The target was the acetyltransferase-like isoleucine patch superfamily enzyme of Tenacibaculum skagerrakense.

Target sequence: MKKLINLFVHFMHATIYRSKIKLSSKNKISLSTKLYDSKIGKYNYFGPNVIMNNVIIGNYCSIAPNVIVGGMEHDYKKMSTSTILYKDQIRHTTIIEDDVWIGANAIIKMGVKIGKGAVVGASSVVLKDVPPHSIVVGSPAKVVKKRFDNPELINKHNSIDFSLSPGEINDFLSE

Starting nanobody, numbered sequentially along the chain: EVQLVESGGGVVQPGGSLRLSCVASRIDEDSWRYAWYRQTPGNQRDWLATIILLDVTNYADSVKGRFTVSRDNAKNTVYLQMNSLRPEDTALYYCRDSENGYWGQGTLVTVSS

The predicted pose of the binder on its target:
């Protein structure tokens, strides 16, 4: 039953939500989560009530509940921010690379790039790019540390091919 | 089916430059990222650089500042410009369609005096 529900959720995202997602991609997507106009990789986890608009997300990411990524901005320099009066909206693609963890209730501004292996703390407001392997927290979010202190671990992590299946990645790590 | 063909490898002296090319046999409109890797005998492939869409790039620390990845969609080609080459850059260089998981056959780069 859960396998059929997950397949249905992938199908809904590929059709109604207009996202590019393969039915074989083995993502885990909660029913309440809506990924609009996005390109979605493999082996990602999306908790409840996640909303994404115009996002490219890679593989093996963990997105906690109530995360909002992207979204169109209104031009506040116009005489009105109402879309009834001005339909021109600013759109920039947001990029989330592989192995990213985004904590619950975080907000990611459109056009931000979140680098491979980065961590976004819960309730953070991310307004600028997040470097790879960085941990950011706060509103506005700032880098507070890196995941790895050792440059050799950073190089090893960068060498992981997250397009592979879990078994293939485990084989690489066992060498 | 997509085939990736690397070219531009060869023998060059330390401090020299080479430009590698990777030609895809057809455009895959779902492919949004390509990467370059290299491999020495007895070792796993090392990631060097990634290009996302047309111009979002990331580099391994070992090549940052020396290597530049770029993409020309009209030619279905991804490039790796390698400058200030060192003997430790000697390797078989691979292009990868990271979205779809395809590898090229590789092109050999030898840096020796």
């Amino acid at each position: 039953m859960k396998k059929l529900i997950n397949l249905f959720v992938h199908f809904m995202h590929a059709t109604i939500y207009r996202s590019k997602i393969k039915l074989s991609s083995k993502n885990k997507i909660s029913l309440s989560t809506k990924l609009y106009d996005s390109k979605i990789g493999k082996y990602n986890y999306f908790g409840p009530n996640v909303i994404m608009n115009n996002v490219i997300i890679g593989n093996y990411c963990s997105i906690a509940p109530n995360v909002i990524v992207g979204g169109m901005e209104h031009d506040y320099k116009k005489m009105s921010t109402s879309t009834i009066l001005y339909k021109d909206q600013i759109r920039h693609t947001t990029i989330i690379e592989d192995d990213v963890w985004i904590g619950a209730n975080a907000i990611i501004k459109m056009g931000v790039k979140i680098g491979k292996g980065a961590v976004v703390g819960a309730s953070s407001v991310v307004l600028k790019d997040v470097p790879p392997h960085s941990i950011v927290v706060g509103s506005p979010a700032k880098v507070v540390k890196k995941r790895f202190d050792n440059p050799e671990l950073i190089n090893k992590h960068n060498s992981i091919d997250f397009s592979l299946s879990p078994g293939e990645i485990n084989d690489f790590l066992s060498e | 089916e997509v085939q990736l063909v690397e070219s531009g490898g060869g023998v060059v002296q330390p401090g020299g430059s080479l430009r590698l090319s990777c030609v895809a046999s057809r455009i895959d409109e779902d492919s949004w990222r390509y990467a370059w890797y290299r491999q020495t005998p007895g070792n796993q492939r090392d990631w060097l650089a990634t290009i996302i869409l047309l111009d979002v790039t990331n580099y391994a620390d070992s090549v940052k500042g020396r290597f530049t990845v770029s993409r020309d969609n009209a030619k279905n080609t991804v490039y790796l410009q390698m400058n200030s080459l060192r003997p430790e850059d000697t390797a078989l260089y691979y292009c990868r369609d990271s979205e779809n998981g395809y590898w090229g056959q590789g092109t050999l780069v030898t840096v020796s005096s």

All structures here were modeled, and every binding outcome was predicted from them rather than measured.

## Variant 1: G101D

The swap G101D, in the binder's CDR3, gave a better predicted binder. The starting design had no reliable placement on the target, whereas this variant did. D101 itself made no lasting contact, so the contacts did not explain the gain. The variant became the parent, the design on which further swaps were made and judged.

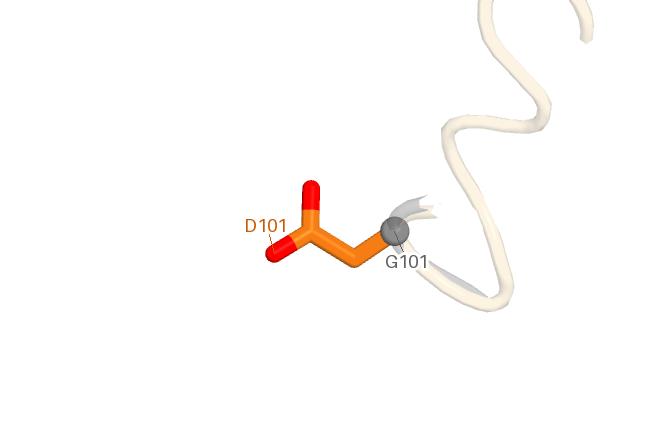
G101D, with the old binder laid onto the new pose, the old side chain gray and the new orange; target residues, blue elsewhere, are too distant to appear. Dashes in these pictures mark polar contacts in a single prediction; the text goes by what most predictions agree on, which may be fewer bonds.

## Variant 2: D30G/E99V

With D30G in CDR1 and E99V in CDR3, predicted binding was stronger. Binder D30 had formed a salt bridge with target K20, and E99 had rested against target K22; their replacements only grazed these lysines. Elsewhere, binder D101 gained a salt bridge to target K42, and L54 settled against target T93. These gains may have outweighed the losses, and both swaps were kept.

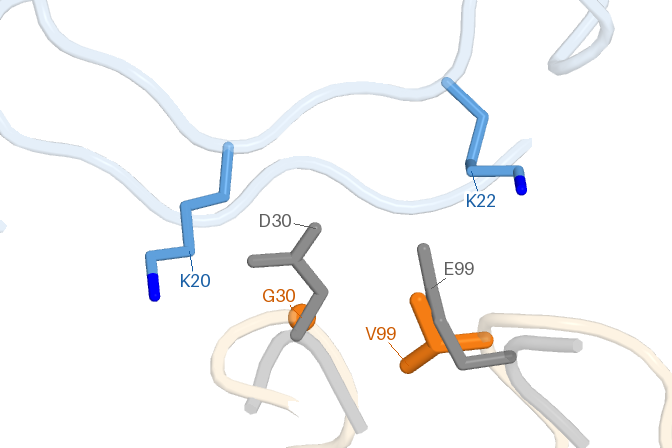
D30G and E99V beside target K20 and K22.

## Variant 3: D28S/L54E/V56T

Combining D28S in CDR1 with L54E/V56T in CDR2 was predicted to be advantageous. Position 28 had no steady partner before or after. Binder E54 gave up the leucine's packing against target T93 and I95, while T56 kept target E97 but lost I95 and K113. Binder L53 also left target K39. These losses offered no clear reason for the improvement, but all three swaps passed into the new parent.

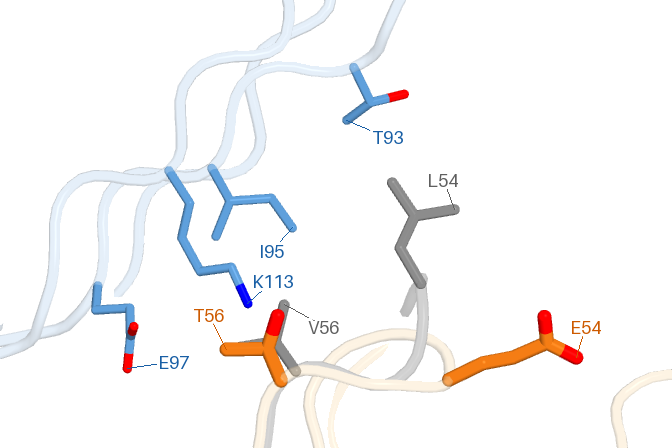
L54E and V56T with target T93, I95, E97 and K113.

## Variant 4: R33Y/I52V

R33Y in CDR1 and I52V in CDR2 made a far poorer predicted binder. The salt bridge from binder R33 to target D98 became a hydrogen bond, while position 52 remained marginal. Binder S98 gained a hydrogen bond to target S163, but framework residues Y37 and D61 lost theirs to target S163 and S159, respectively. Replacing the arginine seemed the likelier cause, and the parent was retained.

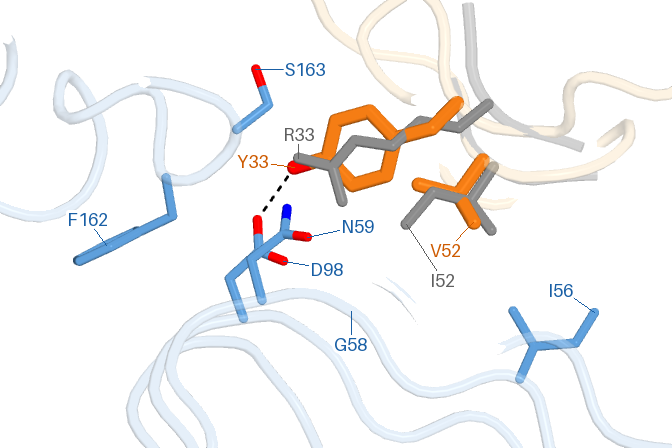
R33Y and I52V near target I56, D98 and S163.

## Variant 5: R33I/D101W

Carrying R33I in CDR1 and D101W in CDR3, the nanobody was much less likely to bind, by the model. In the parent, these positions formed salt bridges with target D98 and K42. Hydrophobic side chains could supply neither charge, and no convincing complex emerged. Both swaps were dropped.

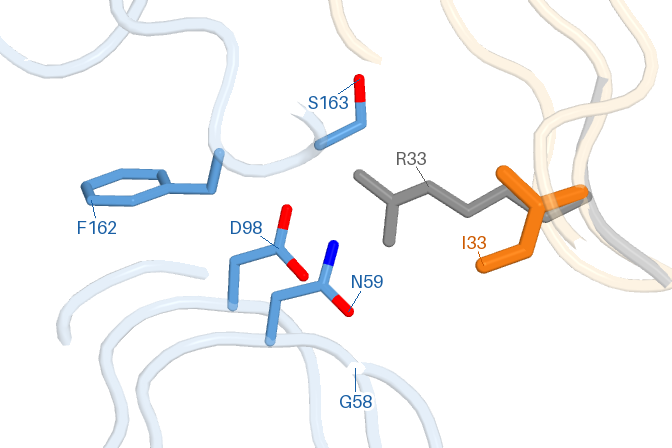
R33I laid onto the parent's pose, near target N59, D98 and S163.

## Variant 6: R96L

The single CDR3 swap R96L was predicted to destabilize the complex greatly. Binder R96 had hydrogen-bonded to target S163 despite lying near the like charge of target K42. Leucine made no steady contact, and S163 also lost binder Y37 as a partner while gaining R33. The polar network around S163 apparently mattered more than relief from repulsion, and R96 stayed.

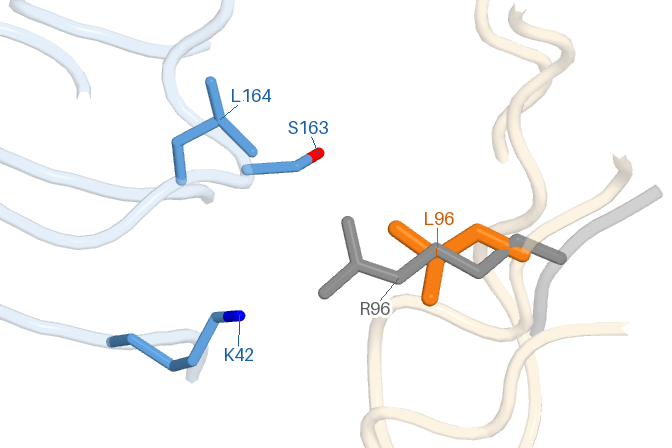
R96L with target K42, S163 and L164.

## Variant 7: R33K/T56R

After R33K in CDR1 and T56R in CDR2, predicted binding was much weaker. Binder K33 still formed a salt bridge with target D98. Where T56 had simply leaned on target E97, R56 paired with its charge and lay against target I95 and K113. These seemingly favorable contacts did not account for the result, and the variant was discarded.

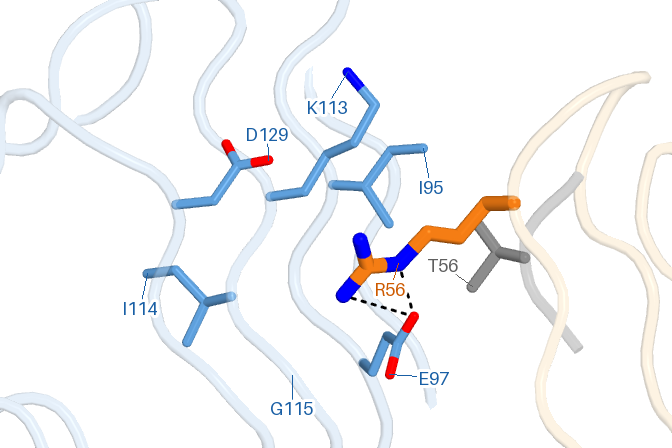
T56R among target I95, E97 and K113.

## Variant 8: S98N/N100S

The CDR3 pair S98N/N100S was predicted to be tolerated, with essentially no change. Binder N98 preserved the backbone hydrogen bond to target K42 and added packing and hydrogen bonding with target S163. The shorter S100 lost the asparagine's hydrogen bond to target K22. Gain and loss may have canceled, and the parent stood.

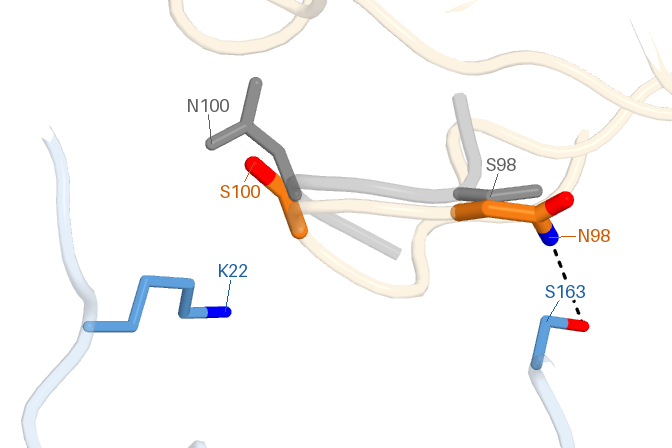
S98N and N100S with target K22 and S163.

## Variant 9: W32T/S98Q

W32T in CDR1, together with S98Q in CDR3, was predicted to be highly damaging. Binder W32 had lain against target K20 and K39, and S98 had made a backbone hydrogen bond to target K42. The variant could not be placed reliably and was set aside. Threonine probably could not cover the lysines' hydrocarbon stems as an indole ring does, although Q98 may have contributed.

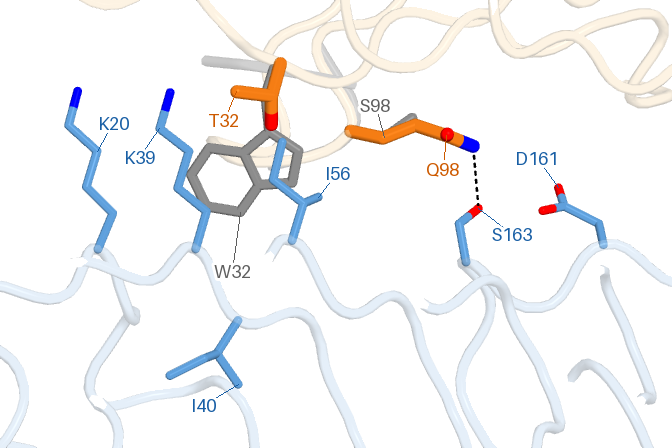
W32T and S98Q near target K20, K39, D161 and S163.

## Variant 10: W32D/R33N

The adjacent CDR1 swaps W32D/R33N yielded a much poorer predicted binder. They removed both the ring that covered target K20 and K39 and the charge that paired with target D98. No dependable pose remained, suggesting that short polar side chains could not do the same work. Neither swap was kept.

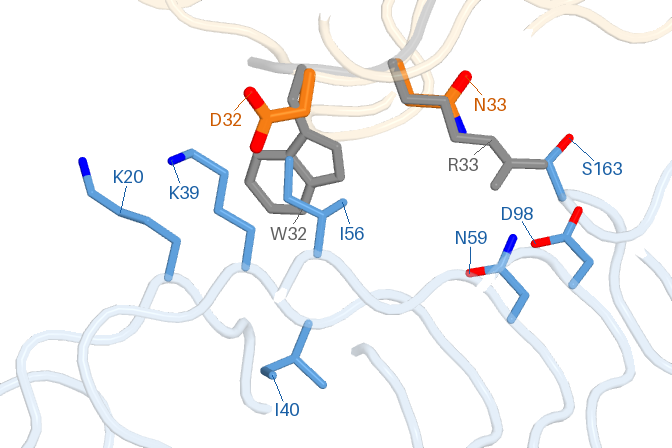
W32D and R33N laid onto the parent's pose, near target K20, K39 and D98.

## Variant 11: L53I/S98R

L53I in CDR2 and S98R in CDR3 left the nanobody far less likely to bind, by the model. In the parent, L53 met target I56 and S98 bonded to target K42; the variant had no trustworthy pose and was rejected. A long, positive side chain at 98 may have crowded the interface, but its effect was not isolated.

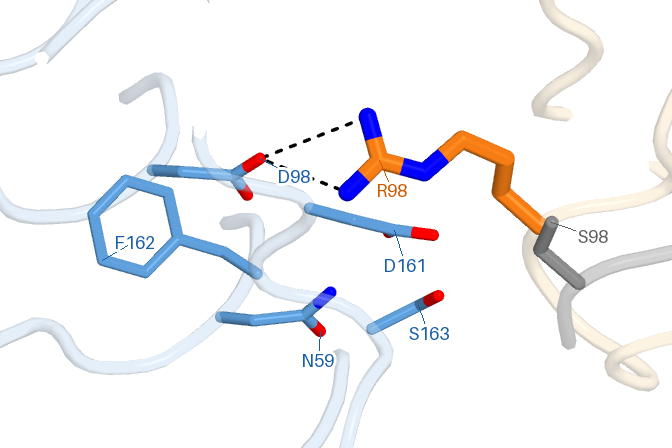
S98R near target D98, D161 and S163.

## Variant 12: G30N/R33Y/D55Q

G30N/R33Y in CDR1 plus D55Q in CDR2 was predicted to destabilize the complex severely. Neither N30 nor Q55 held the target, and Y33 again reduced the salt bridge with target D98 to a hydrogen bond. Binder R96 gained a salt bridge to target D161, but framework W47 and D61 lost their hold on the helical target residues N155 and S159. Suspicion again fell on position 33, and the parent was unchanged.

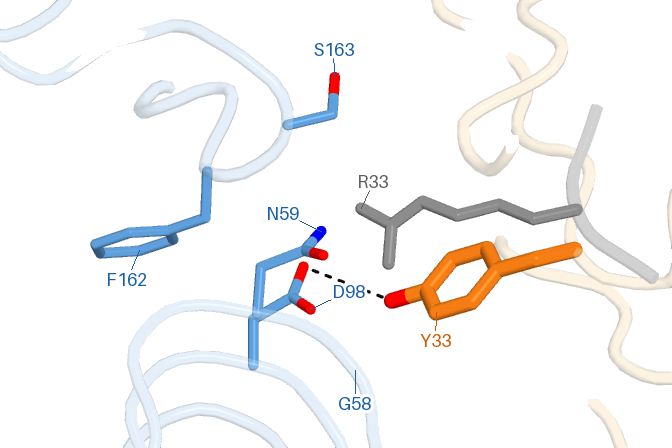
R33Y with target N59, D98 and S163.

## Variant 13: I52K/L53F/R96L

When I52K/L53F in CDR2 accompanied R96L in CDR3, predicted binding was far weaker. Binder K52 only brushed target E97, and F53 lay on target I56 as leucine had. Among other shifts, target S163 exchanged binder R96 and Y37 for R33 and S98, and binder T56 left target E97. Given variant 6, R96L could have sufficed to cause the decline. None of the swaps was retained.

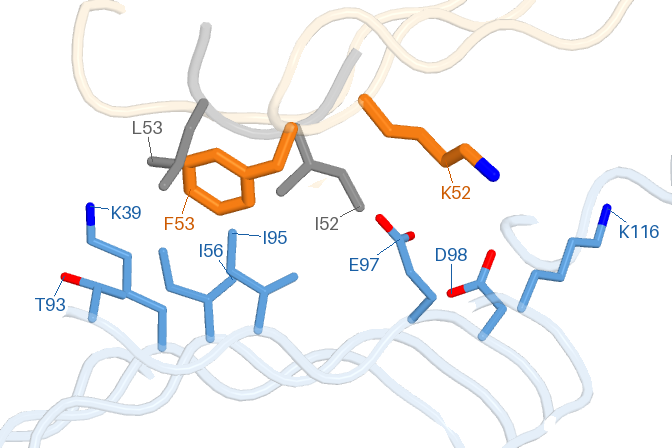
I52K and L53F near target I56, I95 and E97.

## Variant 14: R33K

On its own, R33K in CDR1 was predicted to be very damaging. Lysine maintained the salt bridge to target D98, yet binder Y37 and D61 lost their hydrogen bonds to target S163 and S159. Positive charge alone thus seemed insufficient; arginine's longer reach and flat guanidinium group may have set the binder's orientation. This could also explain variant 7, and R33 remained.

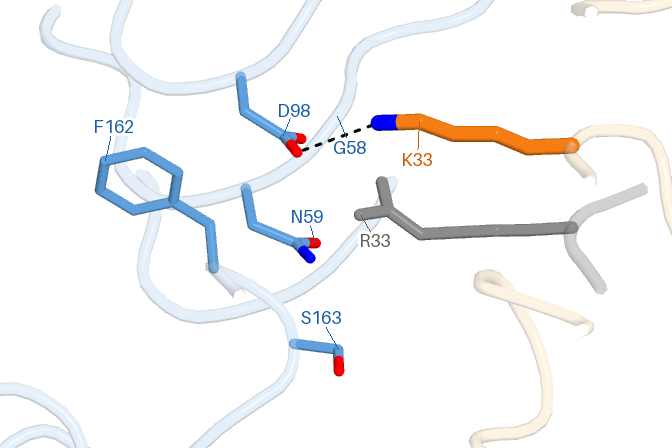
R33K with target N59, D98 and S163.

## Variant 15: V99L/D101L

The CDR3 swaps V99L/D101L produced a far poorer predicted binder. Binder V99 had scarcely reached target K22, whereas D101 had paired with target K42. Like the other designs lacking D101, this one had no well-defined pose, which implicated the lost carboxylate without clearing L99. The parent was kept.

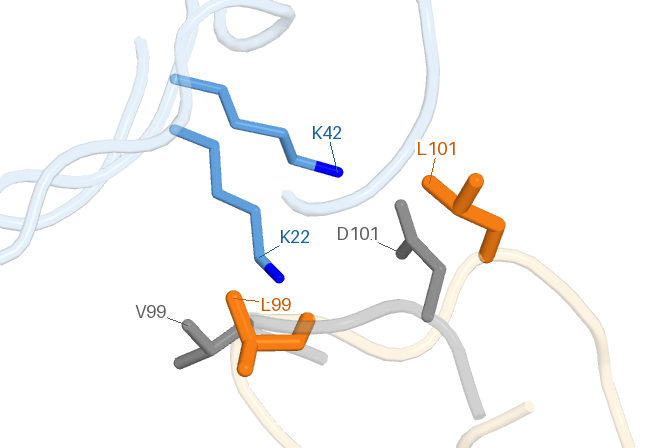
V99L and D101L beside target K22 and K42.

## Variant 16: W32P/R33K/S98G

With W32P/R33K in CDR1 and S98G in CDR3, binding became much less likely, by the model. The parent's contacts with target K20, K39, D98 and K42 gave way to an uncertain pose. R33K was already costly alone, and proline and glycine may also have altered the shape or flexibility of their loops. The variant was abandoned.

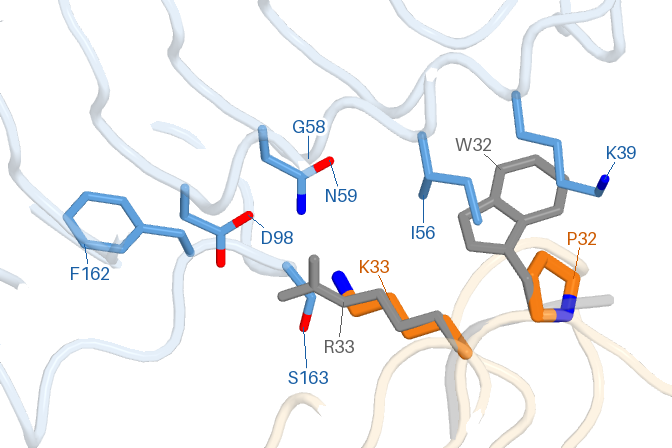
W32P and R33K laid onto the parent's pose, near target K39, I56 and D98.

## Variant 17: L53V/T56K

L53V/T56K in CDR2 weakened predicted binding. The shorter V53 nearly lost contact with target I56, and binder K56 rested on target E97 without forming a salt bridge. Binder E54 gained packing against target I95. The contacts did not establish which swap was responsible, and neither was adopted.

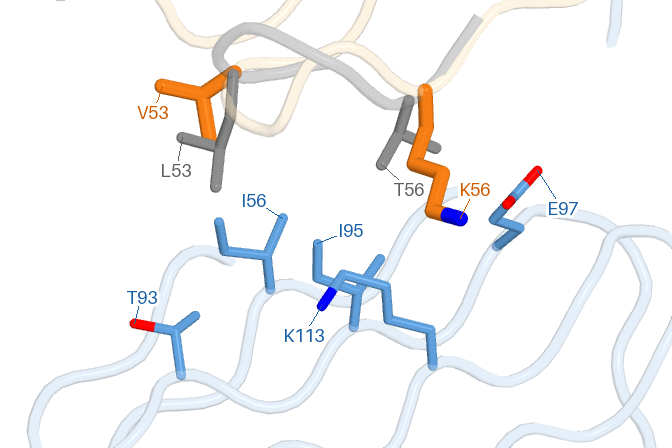
L53V and T56K with target I56, I95, E97 and K113.

## Variant 18: G30D/L53G

G30D in CDR1 and L53G in CDR2 were together predicted to stabilize the complex. Binder G30 had lacked a steady partner, whereas the restored aspartate lay against target K20 and formed a salt bridge with it. G53 gave up most of the leucine's contact with target I56, so that packing appeared dispensable here. The charge pair plausibly helped, though neither swap was tested alone. Both were kept.

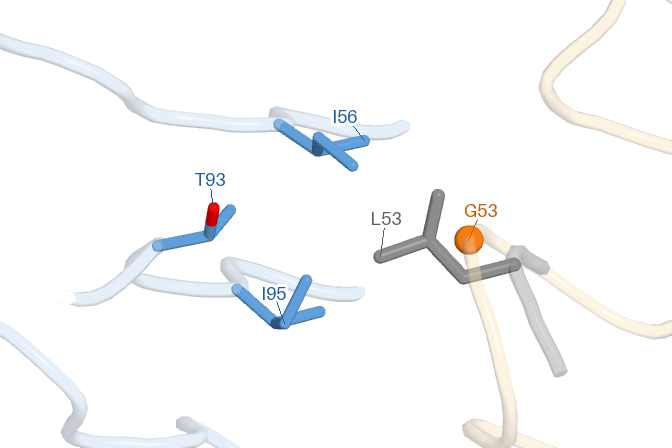
L53G beside target I56, T93 and I95.

## What the predictions favor

Variant 18 was the best design overall and a far better predicted binder than the start, with a confidently modeled interface. Its net changes were D28S/L53G/L54E/V56T/E99V/G101D.

Final sequence: EVQLVESGGGVVQPGGSLRLSCVASRISEDSWRYAWYRQTPGNQRDWLATIIGEDTTNYADSVKGRFTVSRDNAKNTVYLQMNSLRPEDTALYYCRDSVNDYWGQGTLVTVSS

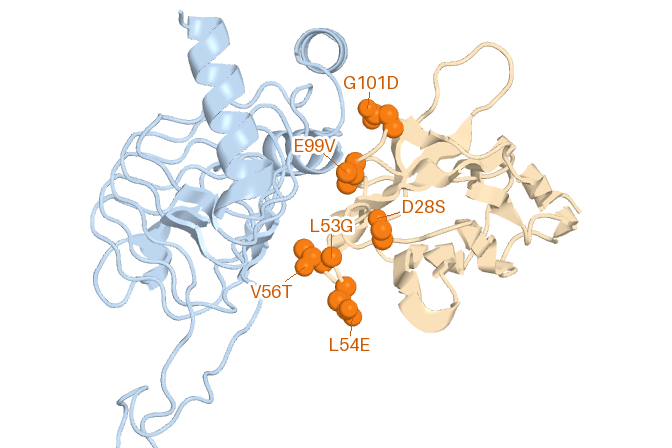
The final complex, with the target pale blue, the binder pale orange and side chains that differ from the start as orange spheres.

On this loop-rich, highly charged site, the predictions favored precisely placed polar side chains. Single swaps gave the firmest evidence, supporting arginine at binder position 33, facing target D98; arginine at 96, bonding to target S163; and aspartate at 101, which came to pair with target K42. Combined swaps suggested keeping aspartate at 30 for target K20, and tryptophan at 32 to cover target K20, K39, I40 and I56.

The binder's framework also carried part of the interface, with Y37 bonding to target D161 and S163, W47 lying on S159 and D161, and D61 meeting N155 and S159. In CDR2, small polar residues served: D55 paired with target K113, while T56 and N58 engaged target E97. Large hydrophobic side chains at binder positions 53 and 54 appeared unnecessary.

The predictions argued against replacing binder R33, even with lysine, and against trading R96 for leucine to relieve a nearby like charge. Less directly, they disfavored removing W32, making position 101 hydrophobic, or placing a positive side chain at binder position 56.